The target is a Tc1-like transposase DDE domain-containing protein from Streptomycetaceae: MIGLYLDPPGGAVVLSIDEKTQIQALDRTQPVLPVAFGASEKRTADYVRHGTTNLFAALNVTTGEVLGECKPSRNGKDFLAFLKKAVKPHAGKDIHVVLDNLSTHTTPEVKEWLAKNPHVHFHFTPVGSSWLNQIEIWFGLLTRQSIRRGTFASVNVLIKQIRDYINTWNTTAKPFTWTATAGDVLAKVRLVATNAKKLVNNNAN

The starting binder is a nanobody: EVQLVESGGGVVQPGGSLRLSCVASRIDDDIDAMAWYRQTPGNQRDWLATITDTGSKYYADSVKGRFTVSRDNAKNTVYLQMNSLRPEDTALYYCRDVLYNYWGQGTLVTVSS

The predicted pose of the binder on its target:
């Protein structure tokens, strides 16, 4: 897994794919007033909730570019459709996909598609290892830099702001730089250098 | 976790045949789609054949008609029958669990006159 990020196979593409679920369209600019018309008012503290969306996203680890798609659901059909979109630009290359091991990622349809596309390689993250999936870091940035700083009168406004964030991100996209802890990993990799090269050769080649 | 062990490699003359085996060990799971690859020094692994859990079979053009993939689910084993072998088939042969991307250690096939 770490070898894919630090020393990806030559000519291969590494994608980090995940979903961010139930992103809420919170409206922070209006006080909640009792509605005389019988409409149900959803309120928490200082917010009005206008609904949710899910976001499928793929981070290209070598370029830092993000492909994103908001959907009202996140079933296995939605995942496979997104996966096909994410891999399509990289025809002719080996593609390594880092993702979590969810039932929606291992449906019969996904399995059959993988059997027909031998250049695509899944790498499931271990349980509790979300820090290994770089798209999760990007979801954190999206949340802090856009979602928490915004106010959304509808789900469509939220979706537009997410798209705008992605478009802006992509104009200056760069690969994520590992923190100082990458130096610690690389120091330990001196012991693992033969094994890391062997693992990369076995998994990537 | 799945462990894959290839066997059946060896030295054979051109025109000969070999049968490779890949035994999967996994507690409580049937084997899923399995694929065969080969690698020559300095090159990337080339895909050869895939067999799905339902028995569908897919082949690379370079081996179609000469190689046959099959499976024995009772033994958790997949096979690669290689016929009409050529010197360019000399390689290290790997099996792969397609979904989880586990690889065996490889078995060496040498085709020499």
């Amino acid at each position: 897994m770490i070898g894919l990020y630090l020393d990806p196979p030559g000519g291969a593409v590494v994608l980090s794919i995940d979903e961010k679920t139930q992103i809420q369209a919170l409206d922070r600019t209006q006080p909640v007033l009792p509605v005389a018309f019988g409409a149900s008012e959803k309120r928490t503290a200082d917010y009005v909730r206008h609904g949710t969306t899910n976001l499928f996203a793929a981070l290209n680890v070598t370029t830092g570019e993000v492909l994103g798609e908001c959907k009202p659901s996140r079933n296995g059909k939605d995942f496979l459709a997104f996966l096909k979109k994410a891999v399509k630009p990289h025809a002719g290359k080996d593609i390594h996909v880092v993702l979590d091991n969810l039932s929606t990622h291992t449906t019969p349809e996904v399995k059959e598609w993988l059997a027909k596309n031998p250049h695509v390689h899944f790498h499931f993250t271990p349980v509790g290892s979300s820090w290994l999936n770089q798209i999760e870091i990007w979801f954190g940035l999206l949340t802090r830099q856009s979602i928490r700083r915004g106010t959304f009168a509808s789900v469509n406004v939220l979706i537009k702001q997410i798209r705008d964030y992605i478009n802006t991100w992509n104009t200056t996209a760069k690969p994520f730089t590992w923190t100082a802890t990458a130096g610690d990993v690389l120091a330990k990799v001196r012991l693992v250098a033969t094994n890391a090269k062997k693992l990369v050769n076995n998994n990537a080649n | 976790e799945v462990q894959l062990v290839e066997s059946g490699g060896g030295v054979v003359q051109p025109g000969g045949s070999l049968r490779l085996s890949c035994v999967a060990s996994r507690i409580d799971d049937d084997i899923d789609a399995m694929a065969w690859y080969r690698q020559t020094p300095g090159n990337q692994r080339d895909w050869l054949a895939t067999i799905t859990d339902t028995g569908s079979k897919y082949y690379a053009d370079s081996v179609k008609g000469r190689f046959t993939v099959s499976r024995d689910n009772a033994k958790n084993t997949v096979y690669l029958q290689m016929n009409s072998l050529r010197p360019e088939d000399t390689a290290l042969y790997y099996c792969r669990d397609v979904l989880y991307n586990y690889w065996g250690q490889g078995t060496l096939v040498t085709v020499s006159s």

The site spans a helical patch (target T106, K111, E112 and L114 to K116), a strand (target V120 to F124) and nearby loops. The binder's CDR2 faces the helix, its CDR3 reaches both helix and strand, and its framework touches target P118 and G10. Numbering is sequential along each chain rather than by an antibody scheme. Every structure and effect on binding here comes from computation, not experiment.

### Variant 1

Following D32N+V98T, the complex shows greatly impaired predicted binding. In the starting binder, D32 forms a salt bridge with target K111, and V98 rests against target L114. The substitutions remove a charge and add a hydroxyl, but the variant has no reliable pose to show whether either matters. The starting design remains the incumbent.

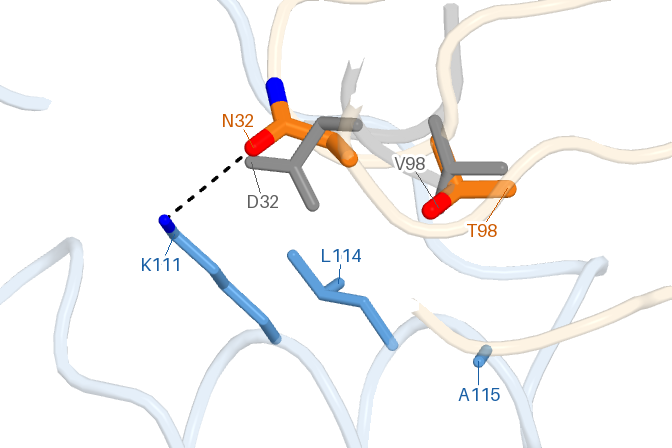
D32N+V98T near target K111, L114 and A115, with old side chains gray, new ones orange and target residues blue. Throughout, dashed lines are the polar contacts of just the one model drawn; a bond that most other predictions lack is treated as absent in the text.

### Variant 2

Put simply, Y100S+N101L is predicted to make this binder stick far less tightly. Binder Y100 lies against target F124, and binder N101 hydrogen-bonds to target H121. Serine lacks the ring and leucine the polar amide, so either could explain why no clear binding mode emerges.

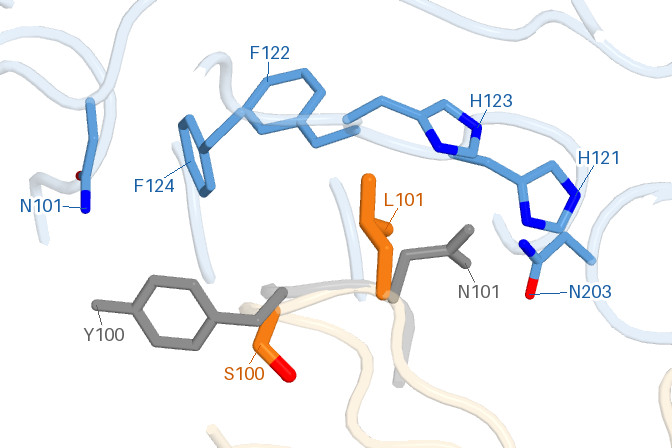
Y100S+N101L overlaid on the incumbent's pose, near target H121 and F124.

### Variant 3

The I31L+D32N+T52S variant is expected to gain affinity, and it becomes the incumbent. Binder position 31 has no steady contact before or after, and S52 only grazes target E112 and A115, as threonine does. The salt bridge to target K111 goes, and binder D53 now sits near the like-charged target E112. These contacts don't explain the gain, but they suggest the salt bridge is dispensable.

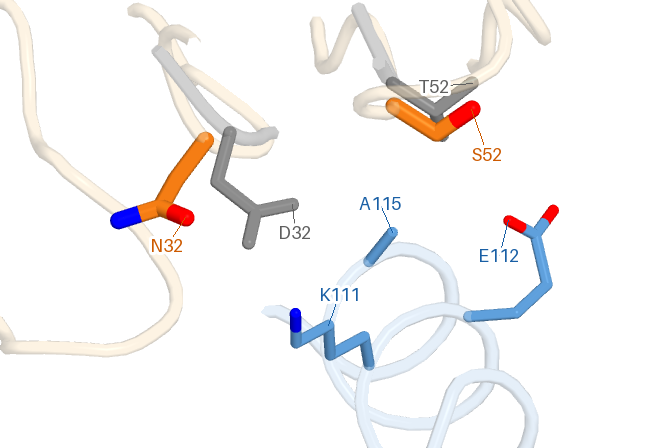
D32N+T52S near target K111, E112 and A115.

### Variant 4

In the presence of V98P+L99F+Y100F, modelled binding appears sharply diminished. The incumbent's L99 nestles among target T106, K111 and F124. Phenylalanine may fit that space poorly, or proline may distort CDR3, while binder position 100 loses only a hydroxyl. The new contacts are uncertain.

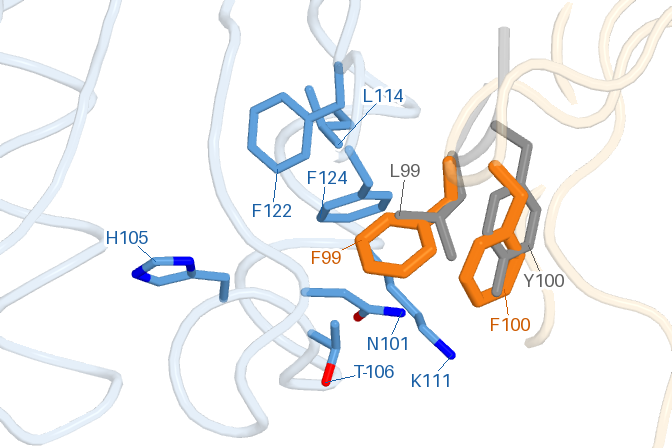
L99F+Y100F near target T106, K111 and F124.

### Variant 5

Following A33V+S52K+R96N, the complex is predicted to be much less stable. Binder R96 hydrogen-bonds to target H121 and to the backbone of target P118 and V120, whereas binder A33 and S52 merely brush the helix. Asparagine is probably too short to replace arginine here, although no dependable pose confirms this.

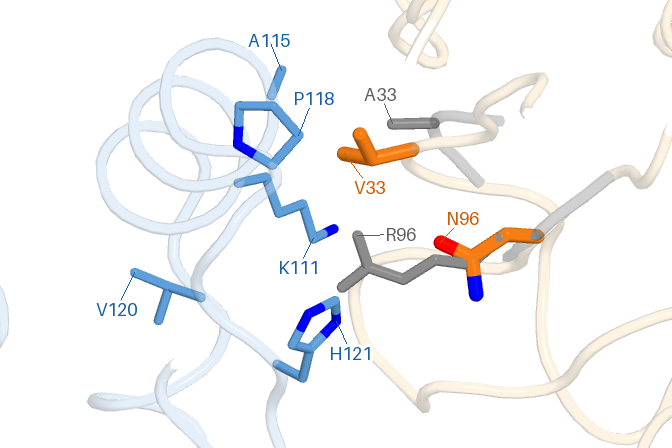
A33V+R96N near target A115, P118, V120 and H121.

### Variant 6

Following S52R+D53E+L99I, computed binding is severely impaired, and the binder's placement is unclear. D53E retains the negative charge that lies near target E112, and S52R adds bulk beside the helix. Isoleucine branches closer to the backbone than leucine, which may spoil the fit against target T106, K111 and F124.

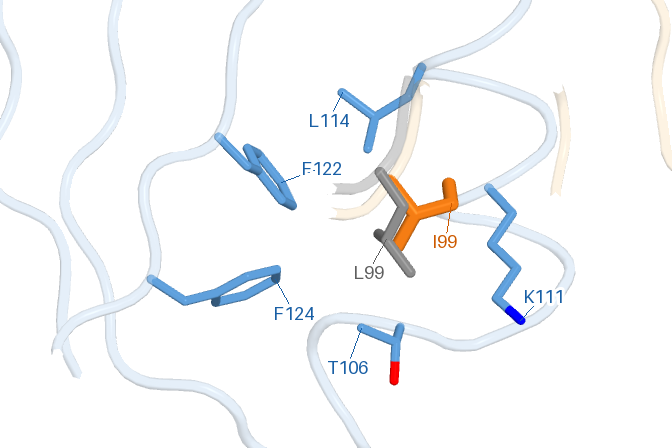
L99I near target T106, K111 and F124.

### Variant 7

Put simply, R96S+L99W makes the binder stick far less tightly in the prediction. Serine is unlikely to reach the target backbone that binder R96 holds, and tryptophan may overfill the space around binder L99. The variant settles into no convincing position.

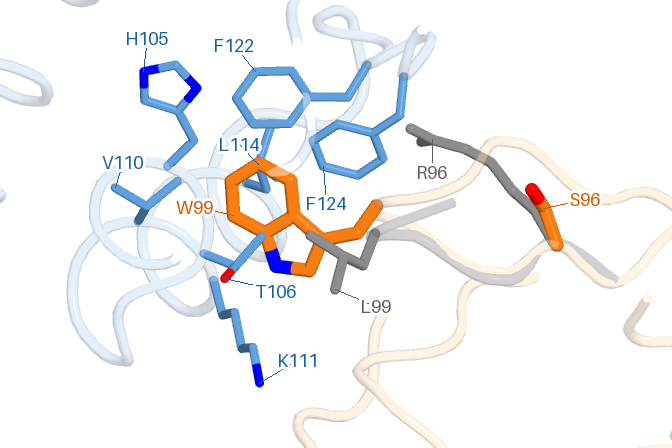
R96S+L99W overlaid on the incumbent's pose, near target T106, K111 and F124.

### Variant 8

The S52R+R96S variant is expected to lose much of its affinity, and its geometry is unresolved. Keeping binder L99 is evidently not enough. Loss of the binder's R96 hydrogen bonds is a plausible cause, but so is crowding from arginine beside target E112 and A115.

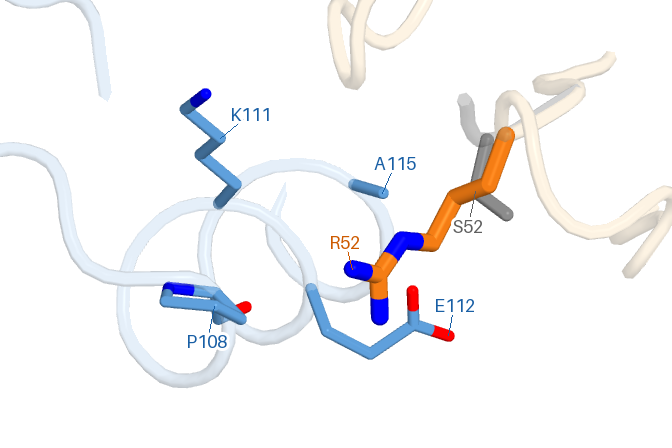
S52R overlaid on the incumbent's pose, near target K111, E112 and A115.

### Variant 9

In the presence of D28I+Y100W, predicted binding appears enhanced, and both substitutions join the incumbent. Binder W100 lies against target F124 just as tyrosine does, and its larger ring system may cover that hydrophobic side chain better. Binder position 28 makes no lasting contact in either form, but a contribution from it cannot be excluded.

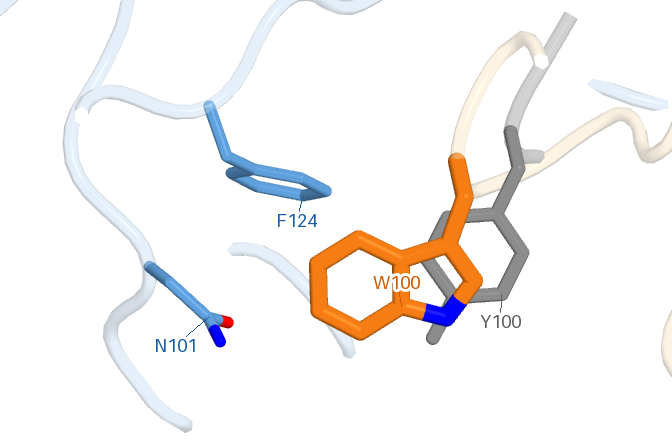
Y100W near target N101 and F124.

### Variant 10

Following L99E+N101G, the modelled complex is far less stable, with no well-defined arrangement. Glutamate brings a charge to where leucine meets target F124, a cost that nearby target K111 may not repay. Glycine removes the side chain that contacts target H121.

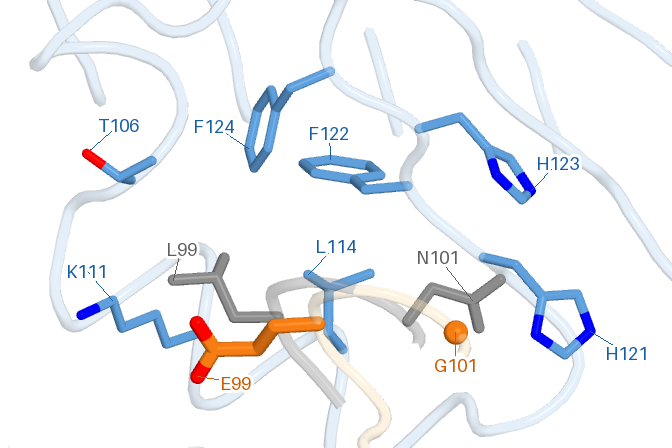
L99E+N101G near target K111, H121 and F124.

### Variant 11

Following T50D+L99I+N101R, the complex shows heavily impaired predicted binding. The incumbent's T50 sits against target A115, whose methyl group offers aspartate no polar partner. The other substitutions reshape the side chains facing target F124 and H121. Without a trustworthy pose, any of them could be responsible.

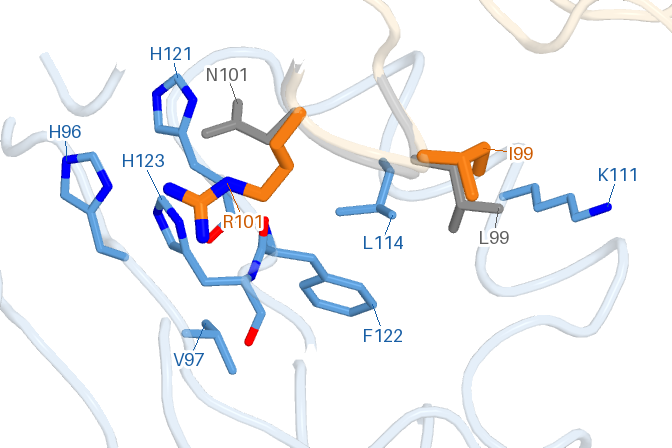
L99I+N101R overlaid on the incumbent's pose, near target K111, L114 and H121.

### Variant 12

Put simply, A33S+S52R+Y58W is predicted to loosen the binder's grip greatly. In the current incumbent, S52 and Y58 both hydrogen-bond to target E112, and Y58 also leans on target A115 and K116. Replacing both hydroxyl-bearing residues with larger ones may disrupt that arrangement, though the new contacts cannot be assigned.

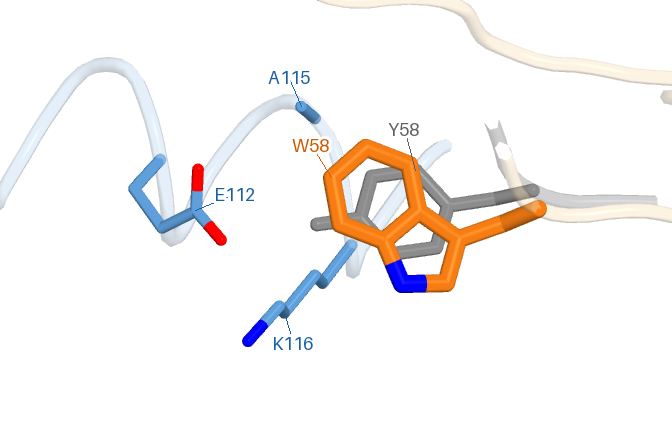
Y58W near target E112, A115 and K116.

### Variant 13

The N32R+Y58A+L99H variant is expected to lose a great deal of affinity, and it cannot be placed reliably. Alanine removes the binder's Y58 ring and its bond to target E112, histidine makes the binder's L99 contact more polar, and arginine adds positive charge near target K111. Each is a possible liability.

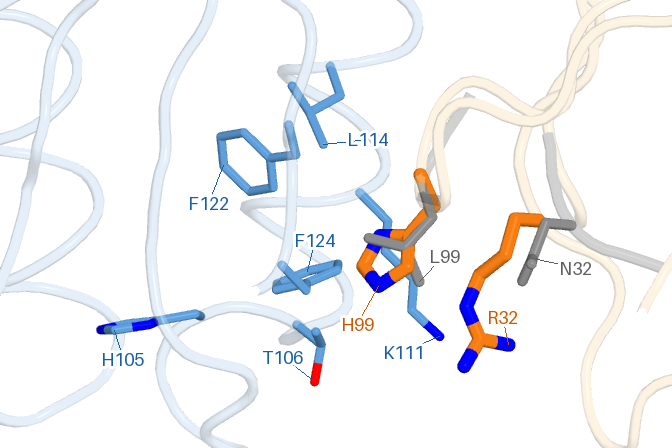
N32R+L99H overlaid on the incumbent's pose, near target T106, K111 and F124.

### Variant 14

In the presence of Y58H+V98I+Y102F, computed binding appears greatly diminished. Binder H58 still touches target K116 but loses tyrosine's packing against target A115 and its hydrogen bond to target E112. Binder S52 lets go of that glutamate too. Meanwhile, binder I98 keeps the contact with target L114, and binder position 102 stays uninvolved. That makes Y58H the likeliest cause, although it is not tested alone.

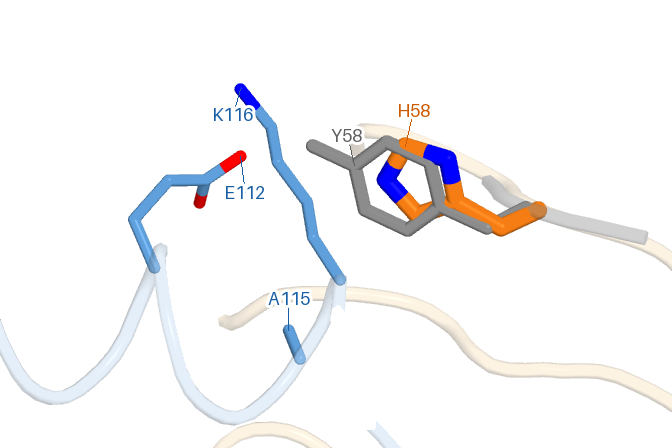
Y58H near target E112, A115 and K116.

### Variant 15

Following S52L+S56E+Y58W, the predicted complex is much less stable, and its orientation is uncertain. Both binder hydroxyls bonded to target E112 disappear, while the new glutamate at binder position 56 may repel that same residue.

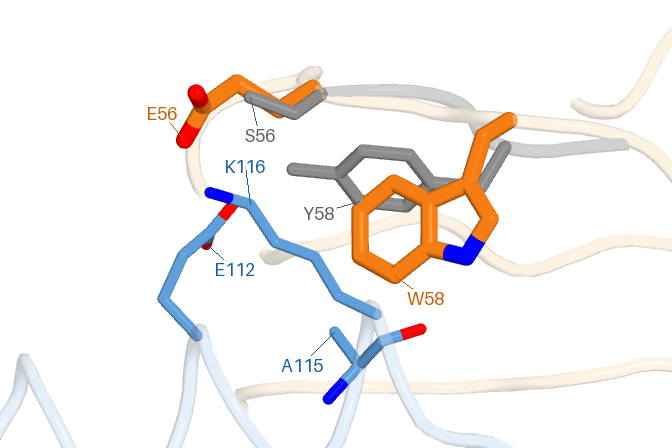
S56E+Y58W overlaid on the incumbent's pose, near target E112, A115 and K116.

### Variant 16

Following S52T+Y58R+V98T, modelled binding is strongly impaired, with no firm pose. S52T restores the starting residue, and V98T adds polarity beside target L114. Arginine could in principle pair with target E112, but it may be a poor replacement for a ring lying against target A115 and the positively charged K116.

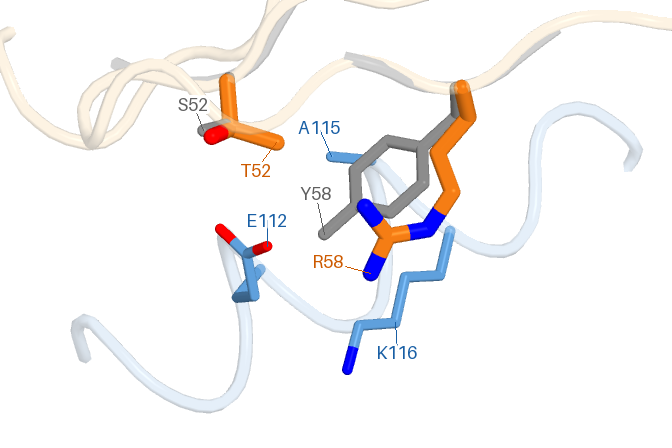
S52T+Y58R overlaid on the incumbent's pose, near target E112, A115 and K116.

### Variant 17

Put simply, V98Y+W100I is expected to make the binder stick much less tightly. Tyrosine may be too large for valine's place against target L114, and isoleucine gives up the aromatic surface facing target F124. The resulting structure is too uncertain to separate these effects.

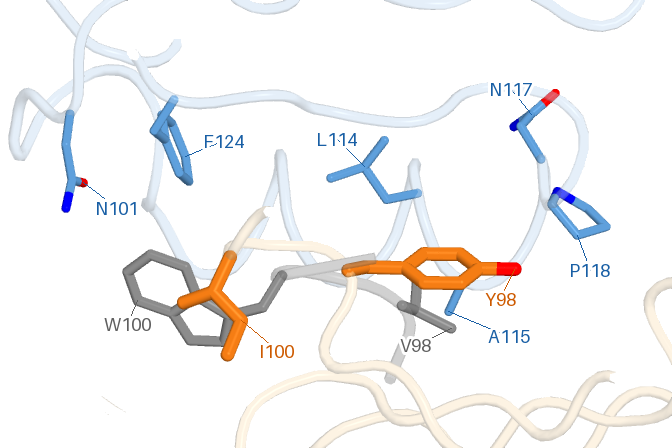
V98Y+W100I near target L114, A115 and F124.

### Variant 18

The D29S+A33G+V98T variant is predicted to gain affinity and becomes the incumbent. Binder S29 and G33 make no steady contact, and T98 only skims target L114 and A115, in place of valine's firmer packing. The new hydrogen bonds are elsewhere, from binder T54 and S56 to target E112, so the substitutions may help indirectly by letting CDR2 settle differently. This design contains both substitutions from variant 1, which suggests that their effect depends on the surrounding sequence.

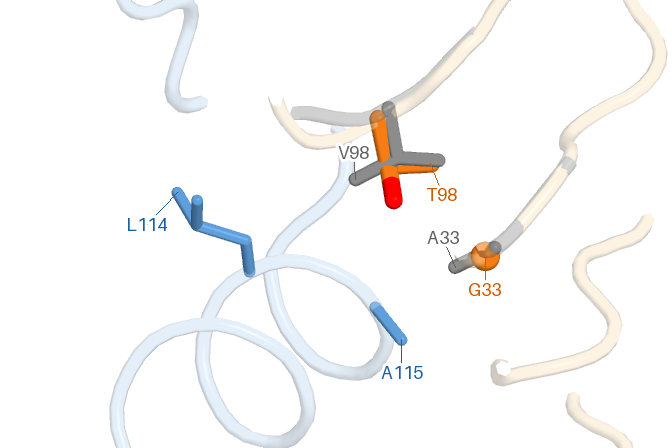
A33G+V98T near target L114 and A115.

### What this target wants

The best design is variant 18, with far better predicted binding than the start: EVQLVESGGGVVQPGGSLRLSCVASRIISDLNGMAWYRQTPGNQRDWLATISDTGSKYYADSVKGRFTVSRDNAKNTVYLQMNSLRPEDTALYYCRDTLWNYWGQGTLVTVSS

It carries D28I+D29S+I31L+D32N+A33G+T52S+V98T+Y100W.

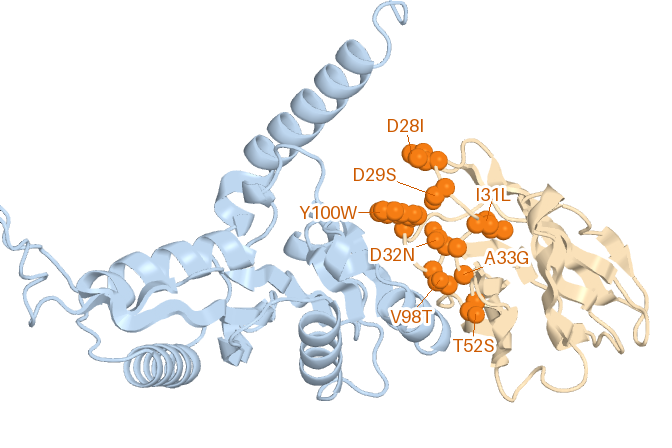
The final complex, with the target pale blue, the binder pale orange and side chains that differ from the start as orange spheres.

On the helix, the predictions favor neutral hydrogen-bond donors around target E112, supplied by binder S52, T54, S56 and Y58. The tyrosine also covers target A115 and K116, with binder T50 alongside.

In CDR3, they favor leucine at 99 against target T106, K111 and F124, and a large aromatic at 100, where tryptophan meets target F124 and target N101. Binder R96 provides a long polar reach to the backbone of target P118 and V120, and both it and binder N101 hydrogen-bond to target H121. The framework keeps its starting contacts, with binder Y37 and W47 at target P118 and binder Q44 at target G10.

The predictions disfavor every variant that replaces binder Y58, R96, L99 or N101, or puts a bulky residue at 52, although these substitutions always come with others. CDR1 looks more open to change. Each improvement removes an aspartate there, though no variant isolates that effect.